Client: A methionine on a helix of my target, a DUF7674 domain-containing protein, lies against two aromatic side chains of my starting nanobody.

The target sequence is: MNYDQFLNKIKGISLISLSIDKFISEWGDDLPVMLFGEIGKTIVNNLSNFSINECNDIFAYIEEGMLSGEELLKNCIATGLLESMYNSSQKENNWLNINNMLDPLSRQYVDEWINIGE

The starting nanobody is: QLQLQESGPGLVKPSETLSLTCTVSGGSVGSGFLTWSWIRQPPGKGLEWIGHIYHGGITEYNPSLKNRVTISVDTSKNQFSLKLSSVTAADTAVYYCARWRLFKGEIESRGQGTLVTVSS

Co-folded model of the target and the binder:
């Protein structure tokens, strides 16, 4: 899976597509890691507004990108999306819910990232 | 334990290129999960993000500066660098190198800063 394929899949979810379009109109399309940070924030802030199928798709796409994504996509998911999800979920007090929805590779990344700098 | 130190000229002439280097100790600049940043503070103003370099060599730059900025890494010297071309008096600032996690909104580690004056 490459960067464009992931974006096309996740833009099938209207709240995320709106957030992507707004980010690009404000900042342009030349900040892929920061865009993925905005996607992560959008997911956390709107978690209760997604359908069950949308939630399943979101977290499946994230894990698929971490497993078989090209290097650009993996960096955008890991550094942008997953780190942003952790930080936003601390403010929303819903980390337990987010963590329970993360699949093994995505969860492992966040656990390692939290402990970095020791 | 992680330490960052800026180095480079304190005075740059207008239209020339500002060039700074950050030497990292207590960690490897090439390690995964790490993002290396340049930020600056113009006199009497707040901090301004210049850009980042991520693991894998991906760079992202402030859109207001992106046509003039290059950030690069030299793993053999454990350094990362900033080049800012075509400088004007508006580029006078204290420049900091930093380890920064974008989405925390806080600088995790940074150097002491180095003043660069652009003087005509």

How should I read the designs?

Consultant: Every structure and outcome here is a computational estimate, with no measurement behind it. Numbering is sequential along each chain, not by an antibody scheme. Mutations are always in the binder, and the residues they contact are the target's. Each design is compared with its parent, the best design so far.

Client: What does Gly30Ser/Lys104Arg do?

Consultant: Gly30 in CDR1 has no steady contact, and Lys104 in CDR3 grazes the target's Asn87. The predicted effect is neutral, so the parent stays. Serine finds no partner and arginine only brushes Asn87, leaving the interface much the same.

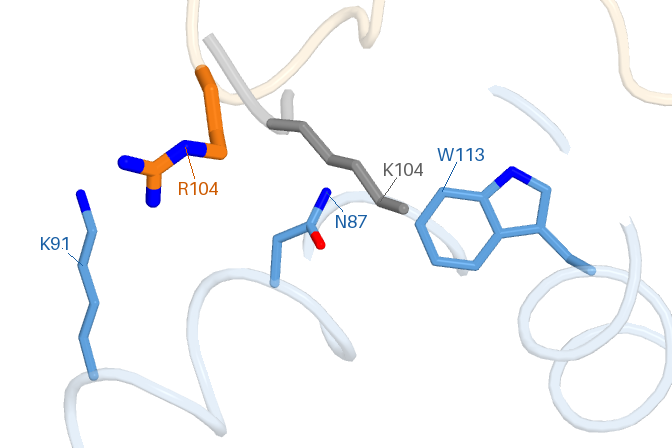
Lys104Arg near target Asn87, Lys91 and Trp113, with the old side chain gray, the new one orange and the target's residues blue. Each close-up shows one of several predicted models, with close polar atoms joined by dashes; the text counts only contacts that most of the models share.

Client: And Phe33His/Tyr61Arg?

Consultant: Phe33 in CDR1 rests on Tyr109, Glu112 and Ile116, while Tyr61 in CDR2 skims Leu31. The pair comes out level in the prediction and is dropped. His33 hydrogen-bonds to Tyr109 and keeps Ile116 but loses Glu112; Arg61 forms a salt bridge with Asp30. The polar gains may just offset lost packing.

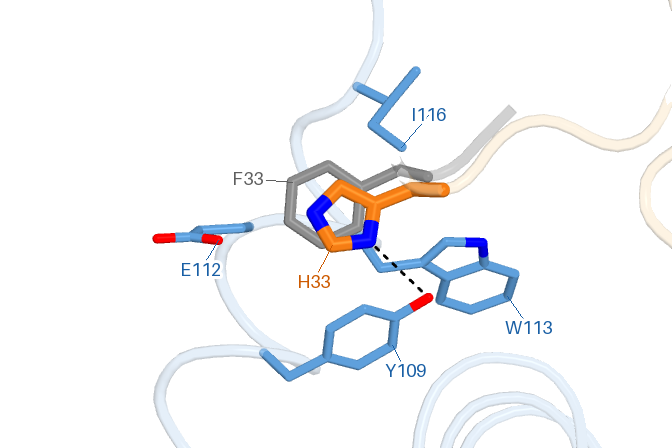
Phe33His with target Tyr109, Glu112, Trp113 and Ile116.

Client: What about Ile58Tyr?

Consultant: Ile58 in CDR2 lies against Asn75. Tyrosine comes out behind in the prediction. No reliable pose emerges, so crowding by the larger ring is only a guess.

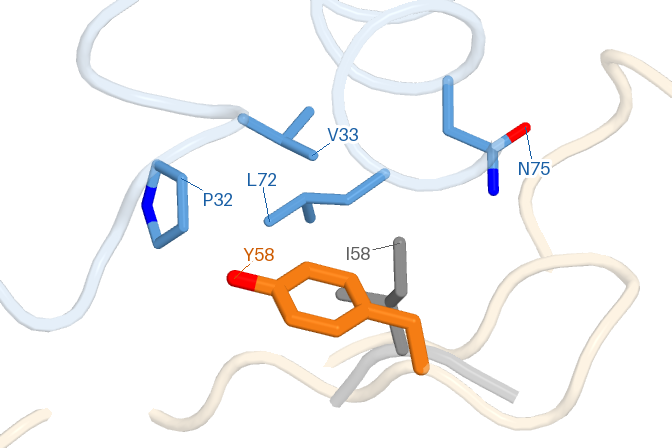
Ile58Tyr with target Pro32, Val33, Leu72 and Asn75.

Client: How does Phe33Met/Arg101Lys fare?

Consultant: Phe33 covers Tyr109, Glu112 and Ile116, and Arg101 in CDR3 leans on Trp113. The prediction is essentially unchanged, and so the parent remains. Methionine keeps the ring's partners and adds Trp113, which lysine also touches. Both appear to be adequate packing substitutes.

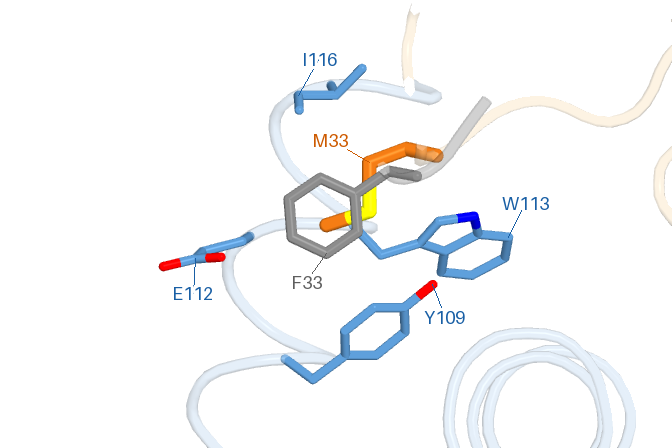
Phe33Met beside target Tyr109, Glu112, Trp113 and Ile116.

Client: And Phe33Leu alone?

Consultant: This takes the ring off the same patch. It ties with the parent in the prediction and is not kept. Leucine reaches the same partners, suggesting that the patch needs covering but has no particular need for an aromatic ring.

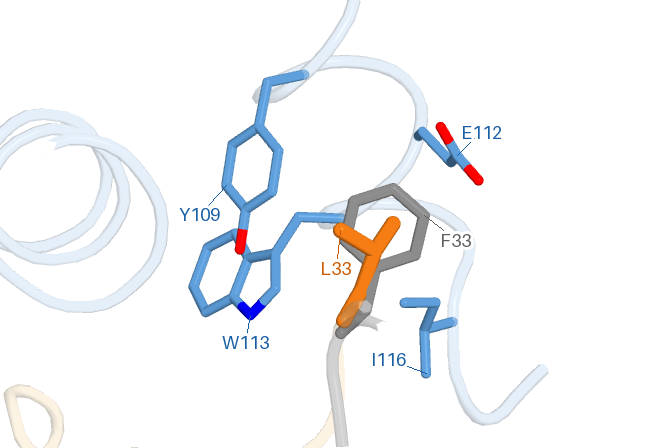
Phe33Leu with target Tyr109, Glu112, Trp113 and Ile116.

Client: What happens with Glu60Tyr?

Consultant: Glu60 in CDR2 nestles against Leu31, Pro32 and Val33, and hydrogen-bonds to the backbone of the target's Val33 and Met34, the methionine you mention. The predicted effect is strongly negative, with no dependable pose. A carboxylate suits exposed backbone amides near the start of a helix, and a bulky phenol probably cannot take its place.

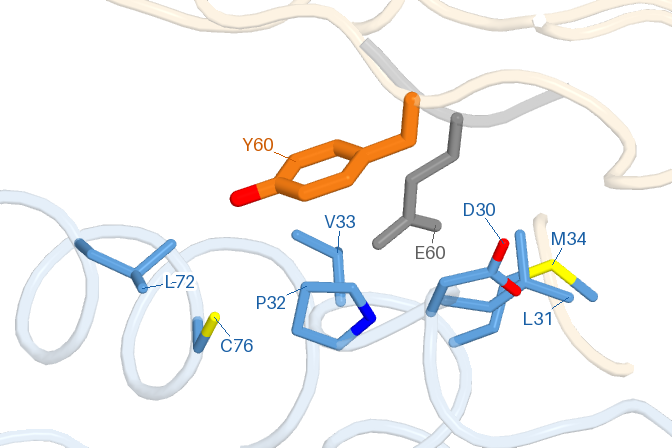
Glu60Tyr with target Leu31, Pro32, Val33 and Met34.

Client: And the smaller Glu60Ser?

Consultant: The same packing and backbone bonds are at stake. Serine comes out far behind in the prediction. The binder cannot be placed with confidence, but bulk alone cannot explain both results. Serine likely lacks the reach and charge.

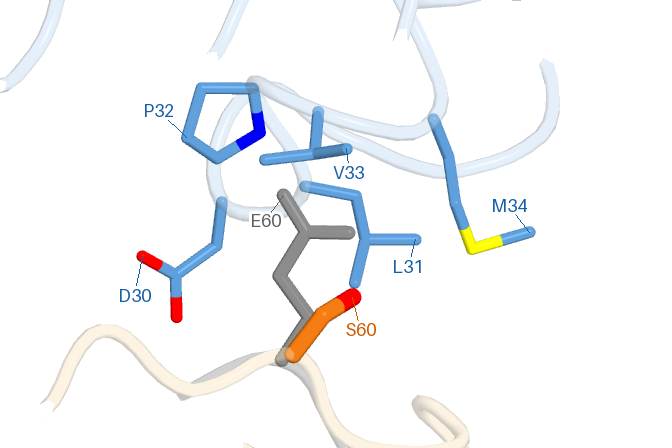
Glu60Ser, laid onto the parent's pose, with target Asp30 through Met34.

Client: What does Tyr54Val do?

Consultant: Tyr54 in CDR2 presses on the target's Val33 and Thr79. Valine comes out ahead in the prediction, and this design becomes the parent. It touches both only lightly, and the binder's Ile58 loses Asn75. The contacts don't explain the gain, though a smaller side chain may let its neighbours settle better.

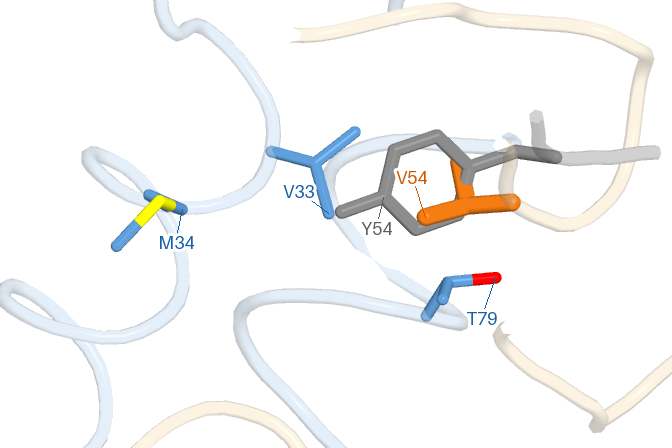
Tyr54Val with target Val33, Met34 and Thr79.

Client: What about Val54Tyr/Leu102Pro?

Consultant: Val54 grazes Val33 and Thr79, and Leu102 in CDR3 sits on Thr79. Here the predicted effect is negative. Tyrosine recovers its old contacts and the binder's Ile58 regains Asn75, while proline merely brushes Thr79 and Glu83. That fits a preference for valine, but proline may share the blame.

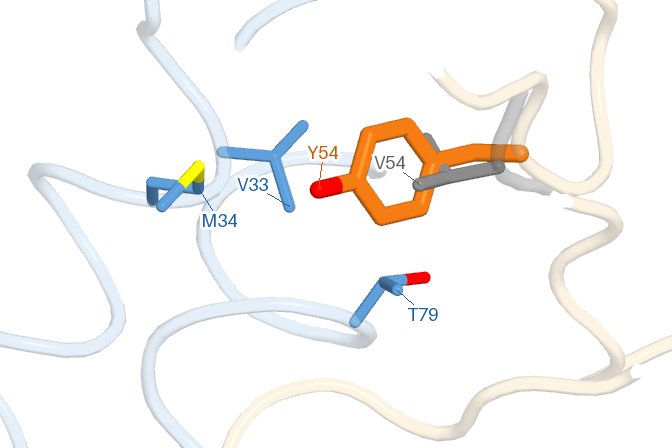
Val54Tyr with target Val33, Met34 and Thr79.

Client: And Leu34Tyr?

Consultant: The binder's Leu34, in CDR1, touches Ile116 in the starting design but has no steady partner in this parent. The predicted effect is positive, so Tyr34 is carried forward with Val54. It just reaches Ile116. The longer side chain may help cover that hydrophobic residue, although so light a contact is a thin explanation.

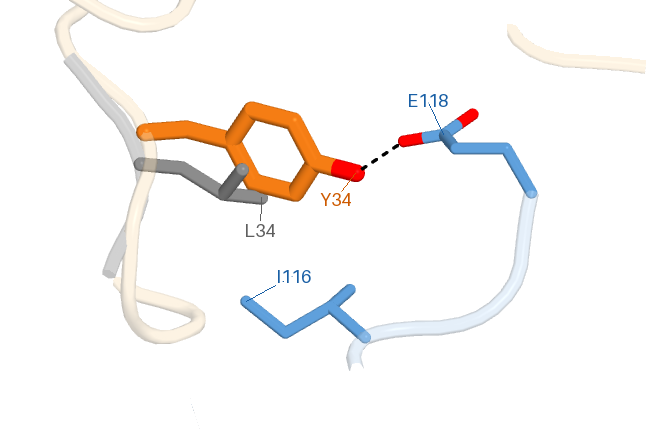
Leu34Tyr near target Ile116 and Glu118.

Client: How does Phe33Trp/Ile58Trp do?

Consultant: Phe33 now lies on Tyr109, Trp113 and Ile116, and Ile58 on the target's Val33 and Leu72. In the prediction this design falls far behind, without a trustworthy pose. Position 58 may dislike large rings, as tyrosine there suggests, but neither tryptophan is tested alone.

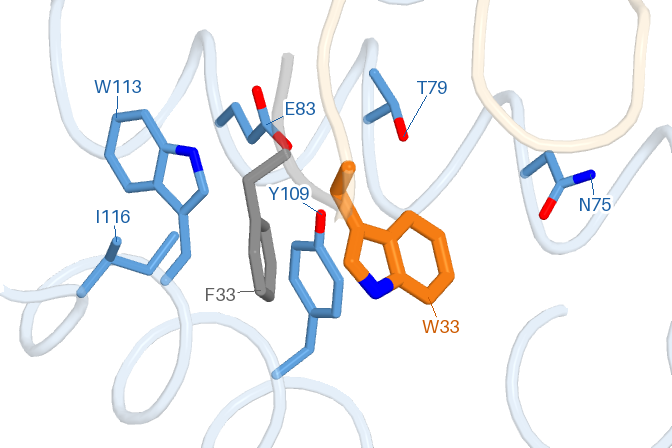
Phe33Trp, laid onto the parent's pose, with target residues including Tyr109, Trp113 and Ile116.

Client: What about Leu102Phe/Phe103Gly?

Consultant: In this parent, Leu102 skims the target's Val33 and Met34. Phe103 contacts Gly37, Gly80, Glu83 and Ser84, and its backbone hydrogen-bonds to Asn87. The pair comes out ahead in the prediction and joins the parent. Phe102 settles against Val33, Met34, Thr79 and Gly80, while the Gly103 backbone bonds to Glu83. Glycine's flexibility may let the neighbouring ring fit this largely nonpolar surface, but the gain belongs to the pair.

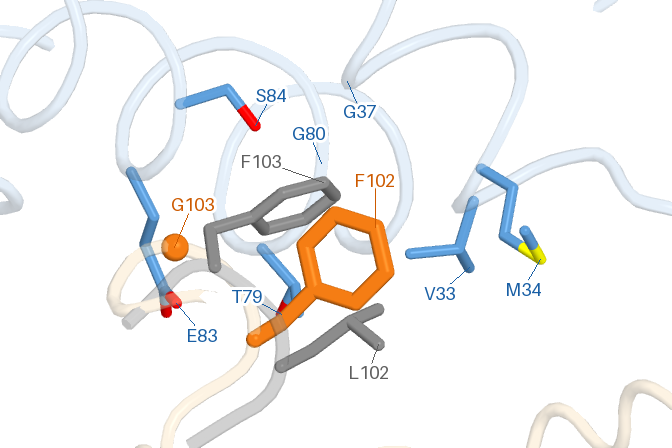
Leu102Phe/Phe103Gly with target residues including Val33, Met34, Thr79, Gly80 and Glu83.

Client: And His52Ala?

Consultant: His52 in CDR2 rests against the target's Met34. The mutation has a large negative predicted effect, and no convincing pose results. The ring probably helps enclose the methionine, which a lone methyl group could hardly do.

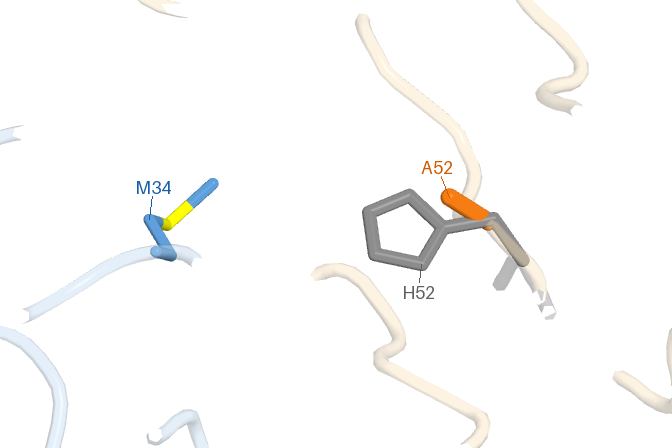
His52Ala beside target Met34.

Client: What does Arg99Val do?

Consultant: Arg99 in CDR3 makes only glancing contact with Glu118. Valine lands far behind in the prediction. It has no steady partner, and the binder's Val54 loses its packing against Val33. Direct contacts explain little of this; arginine may support the loop's shape or complement the acidic target.

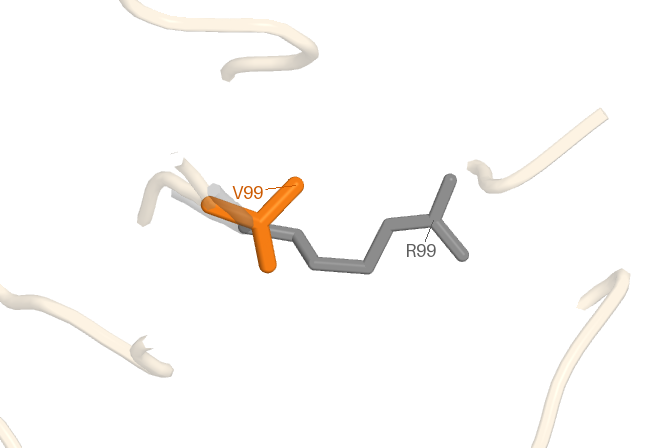
Arg99Val, with the parent laid onto the new pose and no target residue close enough to draw.

Client: How about Gly103Lys?

Consultant: Gly103 bonds to Glu83 through its backbone. The predicted effect is sharply negative. Lysine makes no lasting contact, and Thr79 loses the binder's Phe102 while gaining His55. The loop seems to shift, perhaps because it needs glycine's freedom once position 102 carries a ring.

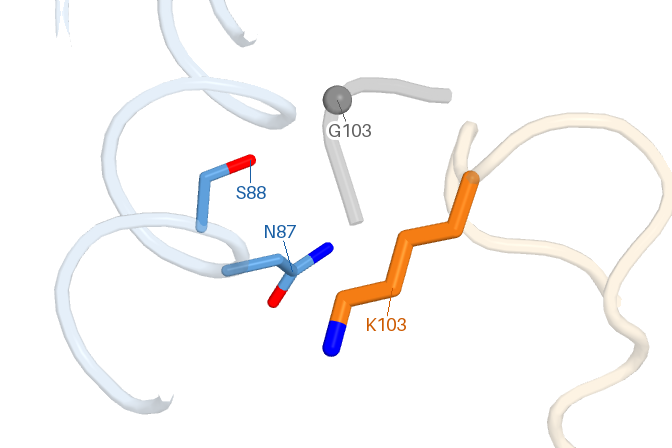
Gly103Lys near target Asn87 and Ser88, with the parent laid onto the new pose.

Client: And Phe102Ser?

Consultant: Phe102 spans the target's Val33, Met34, Thr79 and Gly80. The prediction puts serine a long way behind. It hydrogen-bonds to the Thr79 backbone, but the ring's packing disappears and the binder's Val54 loses Val33. A polar bond apparently cannot repay that loss of buried surface.

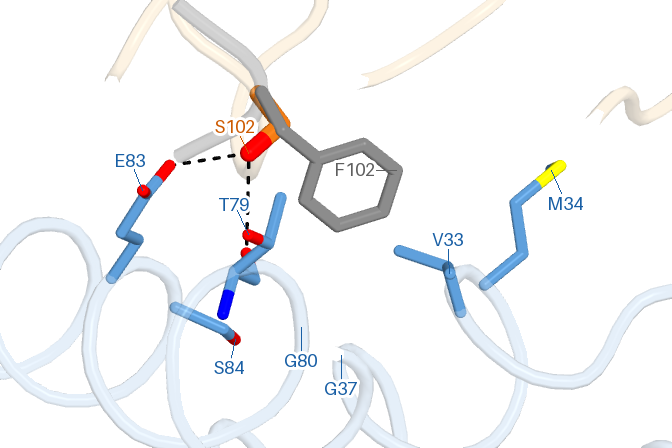
Phe102Ser with target residues including Val33, Met34, Thr79 and Gly80.

Client: What happens with Arg99Lys/Gly103Pro?

Consultant: Arg99 brushes Glu118, and Gly103 holds its backbone bond to Glu83. Together the mutations have a strongly negative predicted effect. Neither new residue engages the target; the binder's Phe102 gains Gly37, and Ile58 loses Leu72. Proline is rigid and has no amide hydrogen, so it may distort the loop, though losing arginine could also matter.

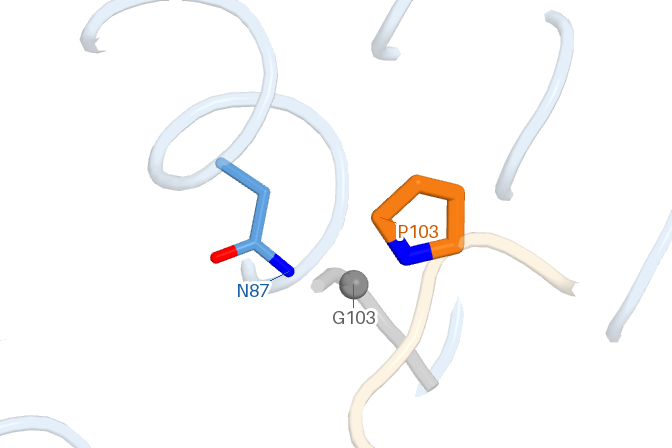
Gly103Pro near target Asn87, with the parent laid onto the new pose.

Client: And Thr35Lys/Glu60Asp?

Consultant: Thr35 in CDR1 has no steady partner, while Glu60 bonds to the backbone of the target's Val33 and Met34. This design comes out far behind in the prediction, and its pose is uncertain. Aspartate keeps the charge but may be too short to reach that backbone. The added lysine's contribution cannot be separated.

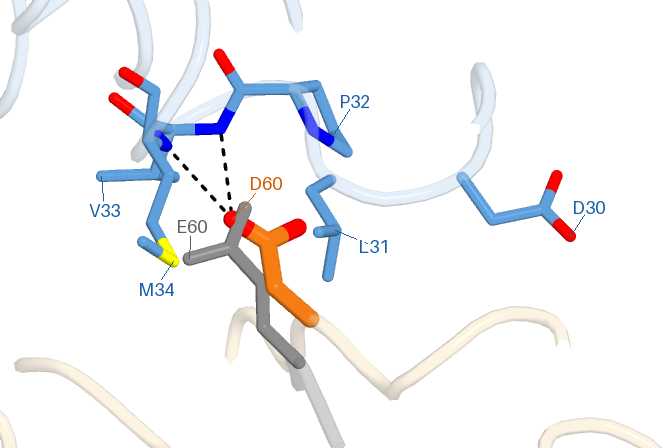
Glu60Asp with target Asp30 through Met34.

Client: What about Tyr34Ile/Phe102Leu?

Consultant: Tyr34 now rests on Ile116, and Phe102 on the target's Val33, Met34, Thr79 and Gly80. The predicted effect is large and negative. Isoleucine loses Ile116, leucine keeps only Met34, and the binder's Gly103 no longer bonds to Glu83. Both smaller side chains probably fall short of the surfaces the rings cover, and either could drive the loss.

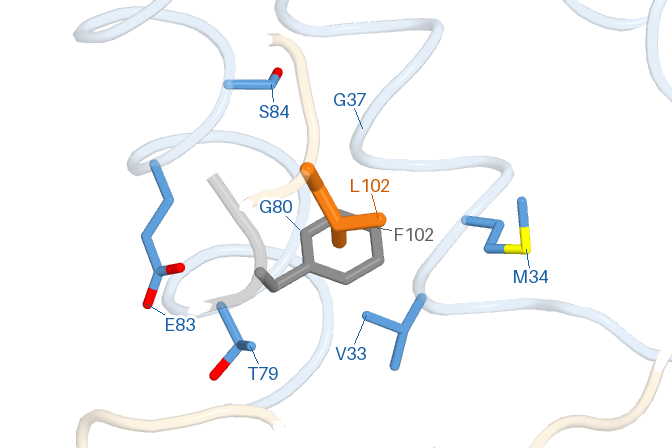
Phe102Leu with target residues including Val33, Met34, Thr79, Gly80 and Glu83.

Client: Which design is best overall?

Consultant: The one carrying Leu34Tyr/Tyr54Val/Leu102Phe/Phe103Gly. It comes out far ahead of the start in the prediction, with moderate confidence in its modelled interface.

Its sequence is: QLQLQESGPGLVKPSETLSLTCTVSGGSVGSGFYTWSWIRQPPGKGLEWIGHIVHGGITEYNPSLKNRVTISVDTSKNQFSLKLSSVTAADTAVYYCARWRFGKGEIESRGQGTLVTVSS

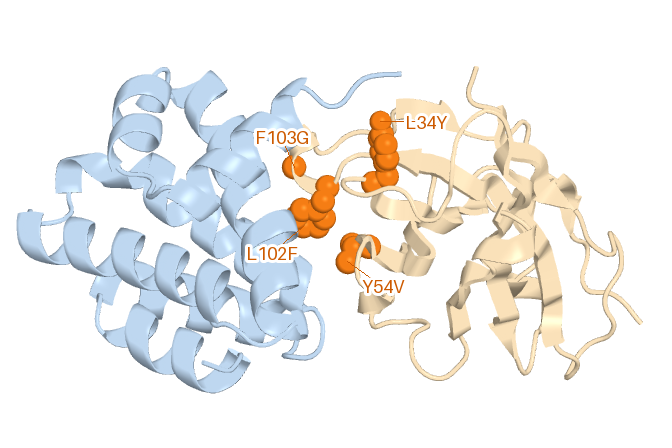
The final complex, with the target pale blue, the binder pale orange and the side chains that differ from the start as orange spheres.

Client: So what does this target want from a binder?

Consultant: The predictions favor a snug, largely nonpolar enclosure around the target's Val33 and Met34. On the binder, the rings of Trp49, His52 and Phe102 surround the methionine, while compact Val54 and Ile58 meet the valine. Glu60 seems to supply the length and charge to bond to their backbone. Beside Phe102, the predictions favor glycine at 103, with its backbone bond to the target's Glu83.

The other patch, the target's Tyr109, Trp113 and Ile116, is covered by binder positions 33, 34, 101 and 104. Tyrosine is favored at 34, while 33 accepts several medium-sized side chains. The binder's framework adds Pro63 against Trp27 and a Lys66 salt bridge to Asp30, though these, like Trp49, are untested.

The predictions argue against replacing Glu60, shrinking His52 or Phe102, putting large rings at 54 or 58, or placing lysine or proline at 103. They also favor keeping Arg99, even though it hardly touches the target.